The starting design is a 93-residue helical minibinder modelled against HPr, a phosphocarrier protein of the phosphotransferase system, from Fusobacteriales.

Target: MEIELTVNNASGLHSRPAGKLVNTAVKFKSEIMLYNGDKTANAKRILSLLKLGASKGSRIKVVIEGEDEKEAMTEIKRLFYNNFGE

Starting design: SREEARREERRFRRLMARIEREARRRFPELSEEEFRRVFGLARALAIEFHLGFPREEQLALMERFYEASREDPEYSEESSELVGFVYEQVKAQ

Structure prediction before any mutation:
């Protein structure tokens, strides 16, 4: 499954939003990959996310593949839509 | 309250300063540039996770940072061990 989501956080996908994303992503067996242009990140790895360079306004392609991909996509969308609780 | 959060942030920053001094003694082989880069990020993450998450989640995120650093080509064996040291010191609090 894939979708394009926008980072709306003023400081982008910084340490606190990245931590929340990791905490959510590790609950699922599916592979969860984020794309910011030519940069990629594994949503289960905090350093990978921090290196993604996702600033405010970044359009992120989220690709989720696995047995629980529908449930994972629902929760990942929820995180983005509520700006990671910010 | 905001004042309680500011006091807790100051307390935790003092802890990180103590950890930095011990880390410099324990990892003298790291260049100043590498130490500042690796410890600087470890410190920033430790503070943000401490302030932003319950303790159990704070520690899990710091552990994941350590695990990731061991696999990251930008981290030498020594600098990934520095991340591990920061994790253990934060965990010991």
């Amino acid at each position: 499954m894939e979708i394009e989501l926008t980072v709306n956080n003023a400081s982008g996908l910084h340490s606190r939003p990245a931590g929340k994303l990791v905490n959510t992503a590790v609950k699922f067996k599916s592979e969860i990959m984020l794309y910011n242009g030519d940069k990629t990140a594994n949503a289960k790895r905090i350093l990978s996310l921090l290196k993604l360079g996702a600033s405010k306004g970044s359009r992120i392609k989220v690709v989720i593949e696995g047995e629980d991909e529908k449930e994972a996509m629902t929760e990942i969308k929820r995180l983005f839509y509520n700006n990671f609780g910010e | 309250s905001r004042e309680e959060a500011r006091r807790e942030e100051r307390r935790f920053r003092r802890l990180m300063a103590r950890i930095e001094r011990e880390a410099r003694r324990r990892f003298p082989e790291l260049s100043e540039e590498e130490f500042r880069r690796v410890f600087g990020l470890a410190r920033a993450l430790a503070i943000e996770f401490h302030l932003g998450f319950p303790r159990e989640e704070q520690l899990a995120l710091m552990e994941r940072f350590y695990e990731a650093s061991r696999e990251d080509p930008e981290y030498s064996e020594e600098s990934s061990e520095l991340v591990g040291f920061v994790y253990e010191q934060v965990k010991a609090q």

The binder sits mainly on its second and third helices. From helix 2, Leu45, Glu48 and Phe49 surround target Ser15, and the loop residue Phe53 covers target Arg16, Gly19 and Lys20. Helix 3 and the following loop run past target Asn23, Val26 and Leu47, with acidic side chains meeting target Arg45 and Lys51. All structures and binding changes here come from computation, not from experiment.

## Mutant 1

What happens on changing binder alanine 5 to arginine and glutamate 48 to proline?

Prediction: Binding is much weaker, and no reliable pose emerges. Ala5 has no lasting target contact, whereas Glu48 rests against target Ser15. Proline may distort helix 2, but the pair cannot assign blame.

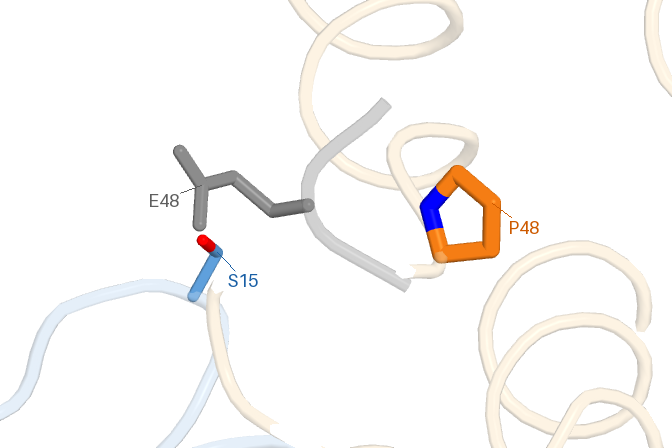
Glutamate 48 to proline, overlaid on the earlier pose by target Ser15, with the old side chain gray, the new orange and target residues blue. In every panel, a dashed line is a polar contact in that particular model; the text counts only contacts that most of the models share.

## Mutant 2

How does the binder respond to alanine 68 to isoleucine with glutamate 71 to arginine?

Prediction: Binding weakens sharply, leaving the pose uncertain. Ala68 lies against target Leu47, and Glu71 forms a salt bridge with target Arg45. Crowding at the first site or repulsion at the second could be responsible.

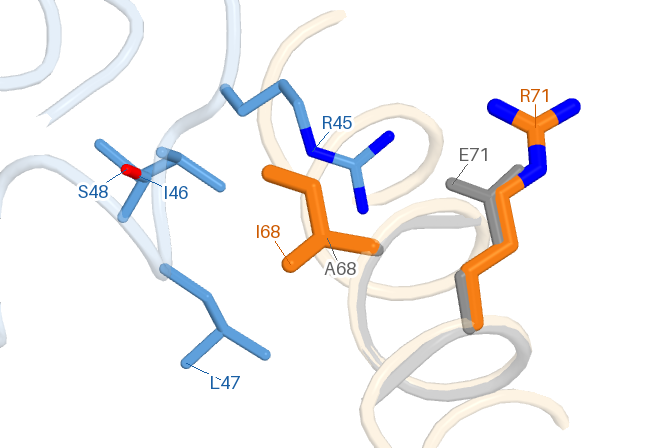
Alanine 68 to isoleucine and glutamate 71 to arginine, overlaid on the earlier pose with target Arg45, Ile46, Leu47 and Ser48.

## Mutant 3

What follows from glutamate 48 to threonine and phenylalanine 49 to lysine?

Prediction: Far weaker binding, without a dependable pose. Both original residues touch target Ser15, and Phe49 also covers target Ile46. Lysine probably suits that oily contact poorly, though either edit could cause the loss.

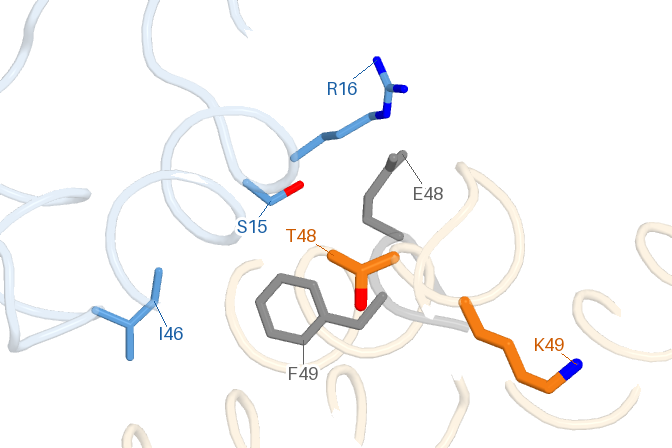
Glutamate 48 to threonine and phenylalanine 49 to lysine, with target Ser15, Arg16 and Ile46.

## Mutant 4

What does glutamine 89 to arginine do?

Prediction: Binding is essentially unchanged. Neither side chain at this helix 4 position keeps contact with the target, so the starting design remains the running best.

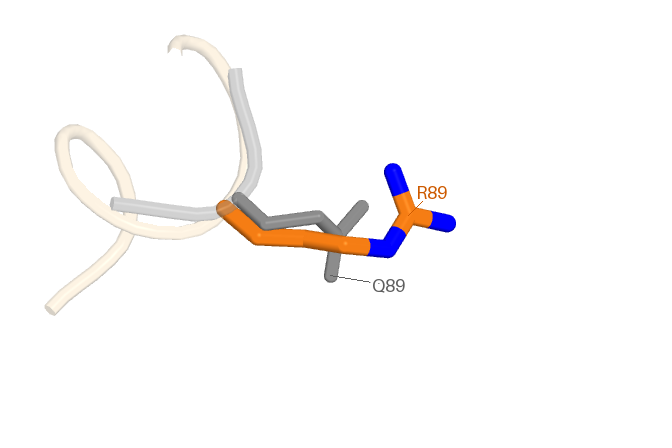
Glutamine 89 to arginine, with no target residue near enough to draw.

## Mutant 5

What about glutamate 48 to methionine?

Prediction: This single edit makes binding much weaker and the pose unreliable. Methionine has comparable length but no charge, which suggests that the site beside target Ser15 and the positive Arg16 needs glutamate's acidic tip.

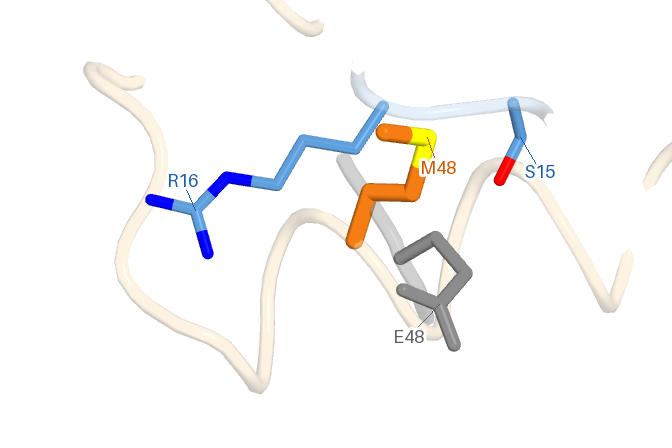
Glutamate 48 to methionine, overlaid on the earlier pose with target Ser15 and Arg16.

## Mutant 6

What comes of phenylalanine 12 to methionine with arginine 36 to glutamate?

Prediction: Binding is stronger, and both edits enter the running best. These positions, in helices 1 and 2, make no stable target contact before or after, so contacts do not explain the gain. A less positive binder might suit this basic patch of HPr.

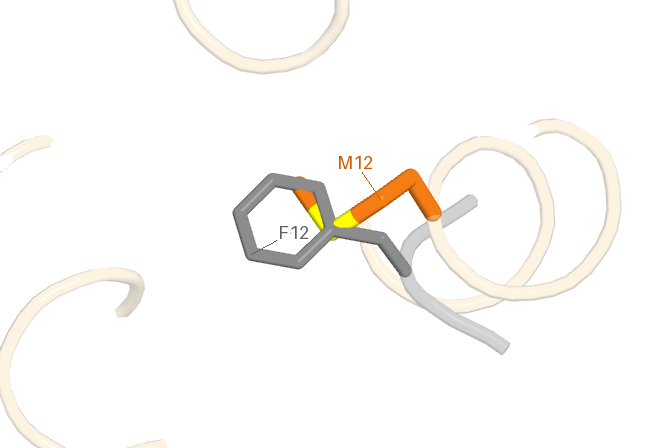
Phenylalanine 12 to methionine, with no target residue within drawing range.

## Mutant 7

How do leucine 41 to serine and arginine 64 to phenylalanine fare?

Prediction: Binding is far weaker, with no trustworthy placement. In the running best, Leu41 grazes target Leu47 and Leu50, while Arg64 leans on target Val26. Serine may remove hydrophobic support, or the rigid ring may fit badly.

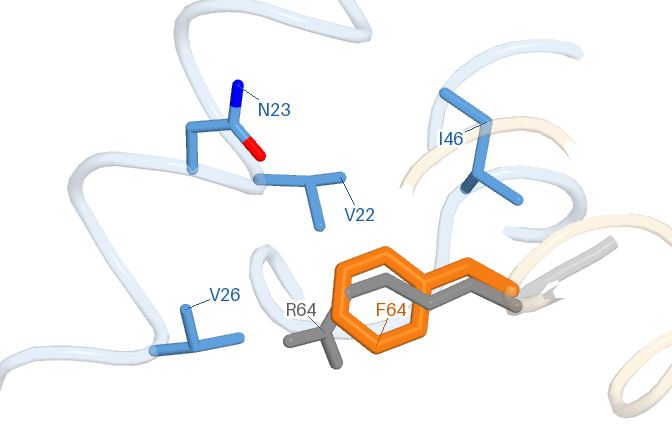
Arginine 64 to phenylalanine, with target Val22, Asn23, Val26 and Ile46.

## Mutant 8

What is the effect of glutamate 48 to leucine?

Prediction: Much weaker binding, and the pose becomes uncertain. In the running best, Glu48 touches target Ser15 and forms a salt bridge with target Arg16. Leucine cannot supply that pairing, which would also account for the methionine result.

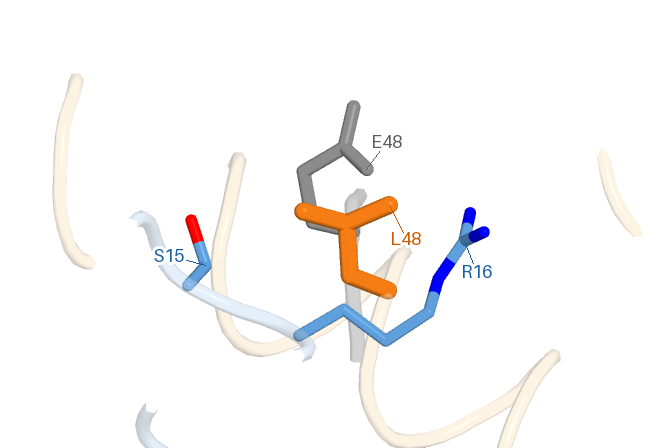
Glutamate 48 to leucine, with target Ser15 and Arg16.

## Mutant 9

What happens with alanine 44 to glycine?

Prediction: Binding holds about level. This helix 2 position has no sustained target contact with or without its methyl group, and the edit is not kept.

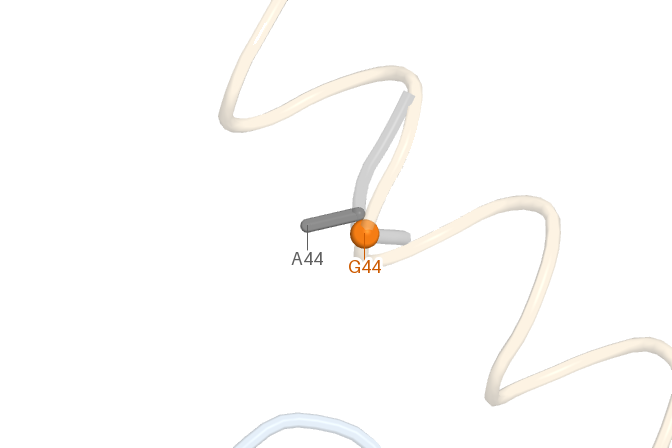
Alanine 44 to glycine, with no target residue close enough to show.

## Mutant 10

What results from leucine 45 to valine and glutamate 57 to aspartate?

Prediction: Binding is weaker. Leu45 fits against target Ser15 and Leu50, which the shorter valine only brushes, while position 57 stays marginal at target Asn23. Binder Glu48 trades its Arg16 salt bridge for hydrogen bonds to target His14 and the backbone of Ser15 and Arg16. Looser packing at 45 is the likelier cause, though it is not isolated.

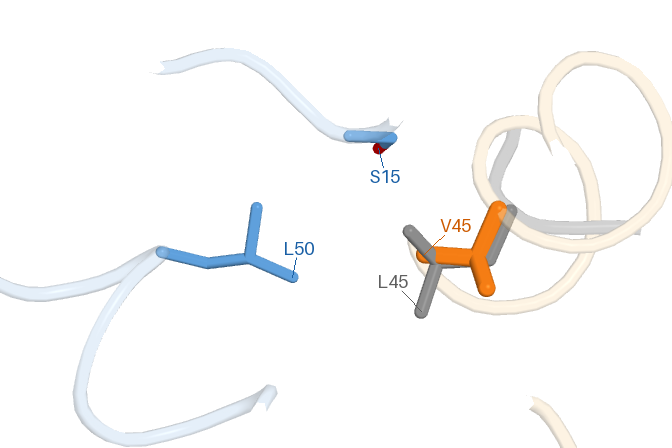
Leucine 45 to valine, with target Ser15 and Leu50.

## Mutant 11

What does alanine 68 to isoleucine do alone?

Prediction: Binding becomes far weaker, with no convincing pose. Alanine already meets target Leu47, so a branched side chain probably lacks room. This edit could suffice to explain mutant 2, leaving the role of Glu71 open.

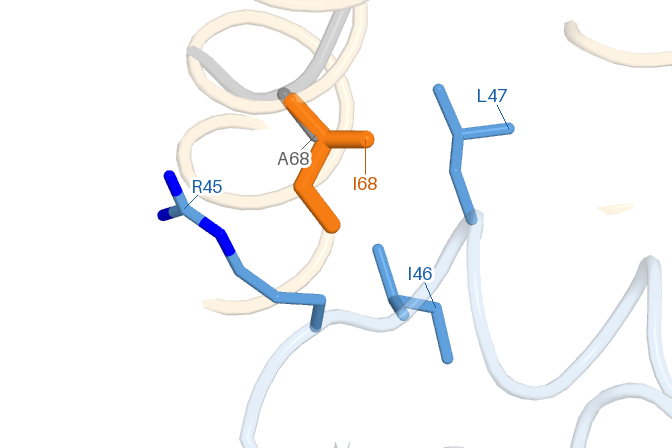
Alanine 68 to isoleucine, overlaid on the earlier pose with target Arg45, Ile46 and Leu47.

## Mutant 12

How about glutamate 48 to methionine with phenylalanine 49 to leucine?

Prediction: Binding is much weaker and the pose unresolved. The edits remove the charge facing target Arg16 and the ring over target Ser15 and Ile46. Since methionine alone is so damaging, little can be inferred about Leu49.

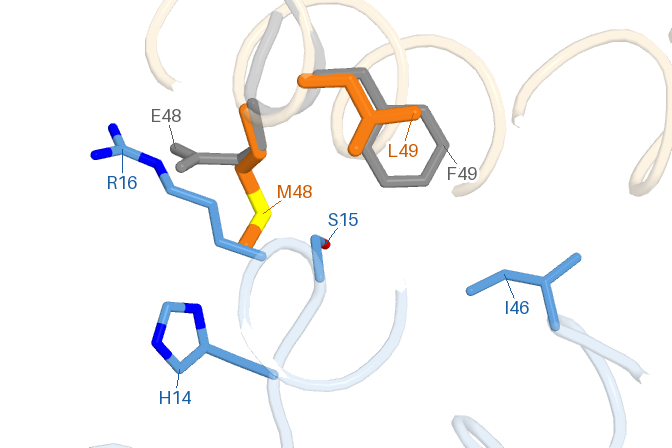
Glutamate 48 to methionine and phenylalanine 49 to leucine, overlaid on the earlier pose with target His14, Ser15, Arg16 and Ile46.

## Mutant 13

What follows from arginine 64 to aspartate and tyrosine 75 to phenylalanine?

Prediction: Much stronger binding makes this the running best. Where Arg64 leaned on target Val26, Asp64 nestles against target Arg45 and Ile46, forming a salt bridge with the former and a hydrogen bond to the latter's backbone. Phe75 keeps tyrosine's contact with target Leu47, and binder Glu57 settles against target Asn23. The new polar contacts point to aspartate, but neither edit is tested alone.

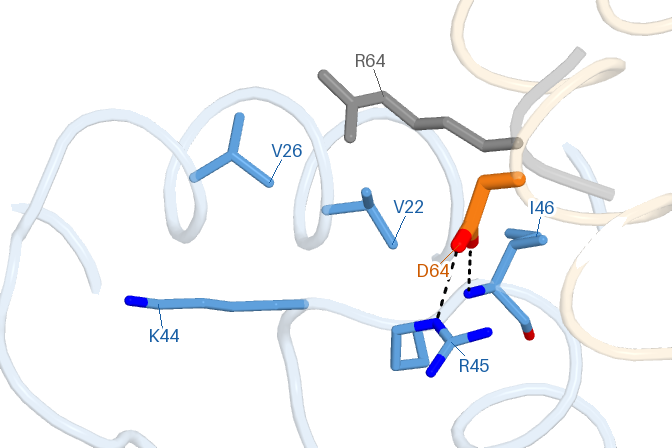
Arginine 64 to aspartate, with target Val22, Val26, Lys44, Arg45 and Ile46.

## Mutant 14

What is the effect of alanine 68 to glycine?

Prediction: Binding is far stronger, and glycine joins the running best. Alanine presses on target Leu47, whereas glycine only skims Leu47 and Arg45. Together with the isoleucine result, this suggests a tight spot where less bulk lets helix 3 seat better.

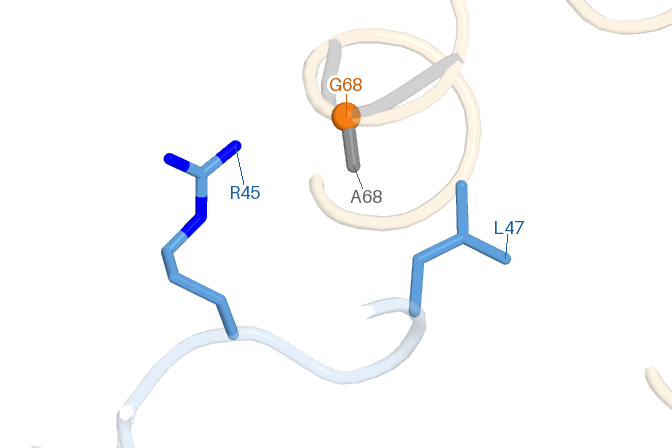
Alanine 68 to glycine, with target Arg45 and Leu47.

## Mutant 15

What does glutamate 57 to alanine do?

Prediction: There is no clear change in binding. Alanine largely gives up glutamate's contact with target Asn23. Binder Leu61 also loses that contact while Phe53 gains it, perhaps compensating.

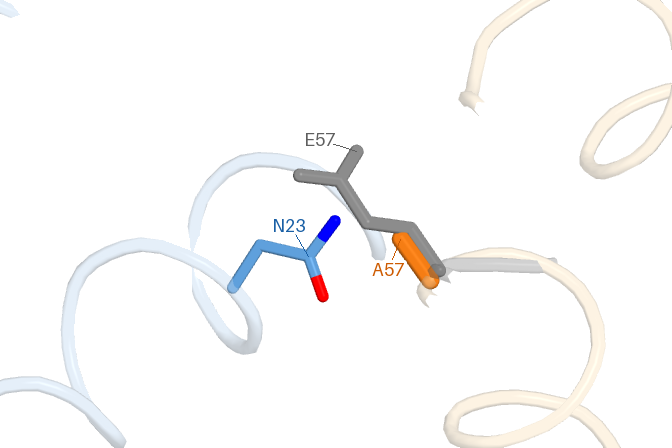
Glutamate 57 to alanine, with target Asn23.

## Mutant 16

And glutamate 57 to aspartate?

Prediction: Binding stays much the same. The shorter acid still reaches target Asn23, although binder Leu61 no longer does. This tolerance adds to the suspicion on valine in mutant 10.

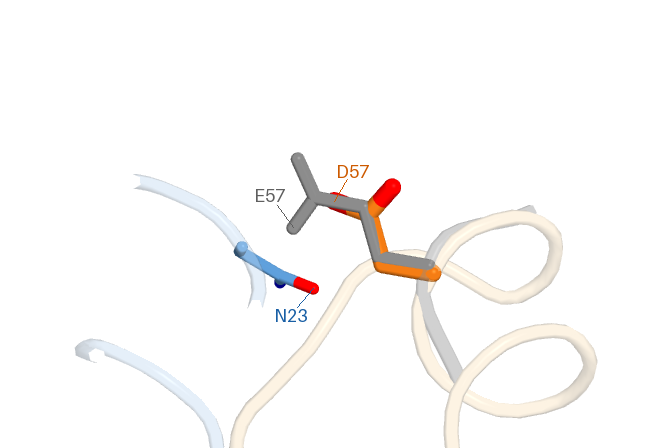
Glutamate 57 to aspartate, with target Asn23.

## Mutant 17

How does alanine 5 to arginine fare alone?

Prediction: Binding hardly moves. Alanine makes no regular contact, and arginine brings a like charge near target Arg16 at no evident cost. Although the background differs, this implicates proline in mutant 1.

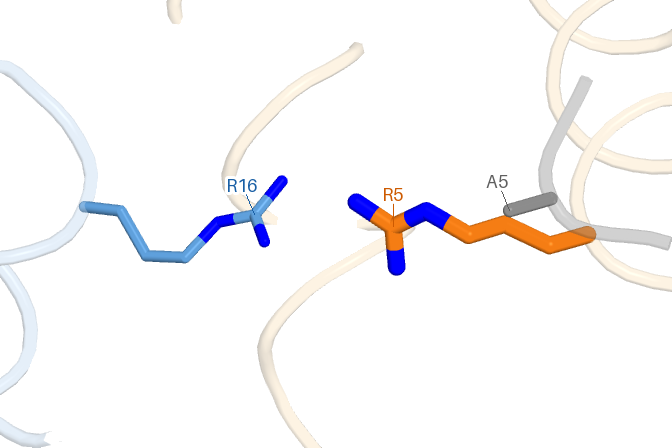
Alanine 5 to arginine, with target Arg16.

## Mutant 18

What comes of glutamate 57 to leucine with glutamate 74 to asparagine?

Prediction: Binding is about the same, and the running best stands. Leucine keeps the contact with target Asn23, while asparagine reduces the salt bridge with target Lys51 to a light touch. That bridge seems dispensable, unless the edits offset each other.

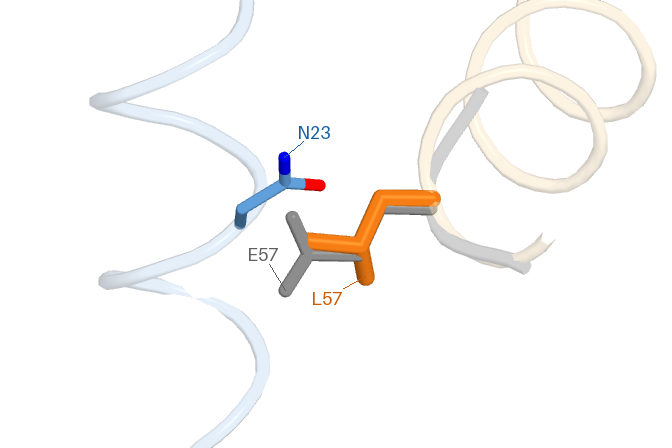
Glutamate 57 to leucine, with target Asn23.

The best design overall is mutant 14, carrying Met12, Glu36, Asp64, Gly68 and Phe75. It has a confidently modelled interface and much stronger predicted binding than the start.

Final design: SREEARREERRMRRLMARIEREARRRFPELSEEEFERVFGLARALAIEFHLGFPREEQLALMEDFYEGSREDPEFSEESSELVGFVYEQVKAQ

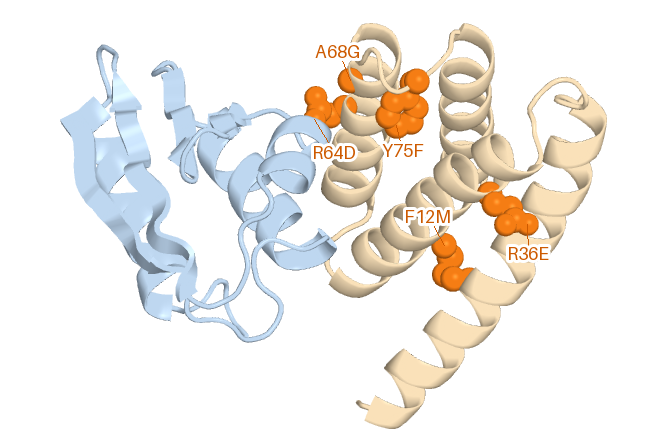
The final complex, with the target pale blue, the binder pale orange and side chains that differ from the start as orange spheres.

## What this target wants

The predictions favor acidic side chains facing HPr's arginines: binder Glu48 at target Arg16, and probably Asp64 at target Arg45, where it also reaches the Ile46 backbone. Binder Glu71 pairs with Arg45 too, and Asp72 and Glu74 with target Lys51, though their individual value is unproven.

Hydrophobic side chains fill the rest of the modelled interface: binder Leu45 on target Leu50, Phe49 on Ile46, Phe53 and Leu61 over Gly19, and Phe65 and Phe75 on Leu47. Position 68 does best with glycine, while position 57 accepts varied chemistry.

The predictions argue against replacing Glu48 with an uncharged residue, adding bulk at 68 and, less certainly, shortening Leu45.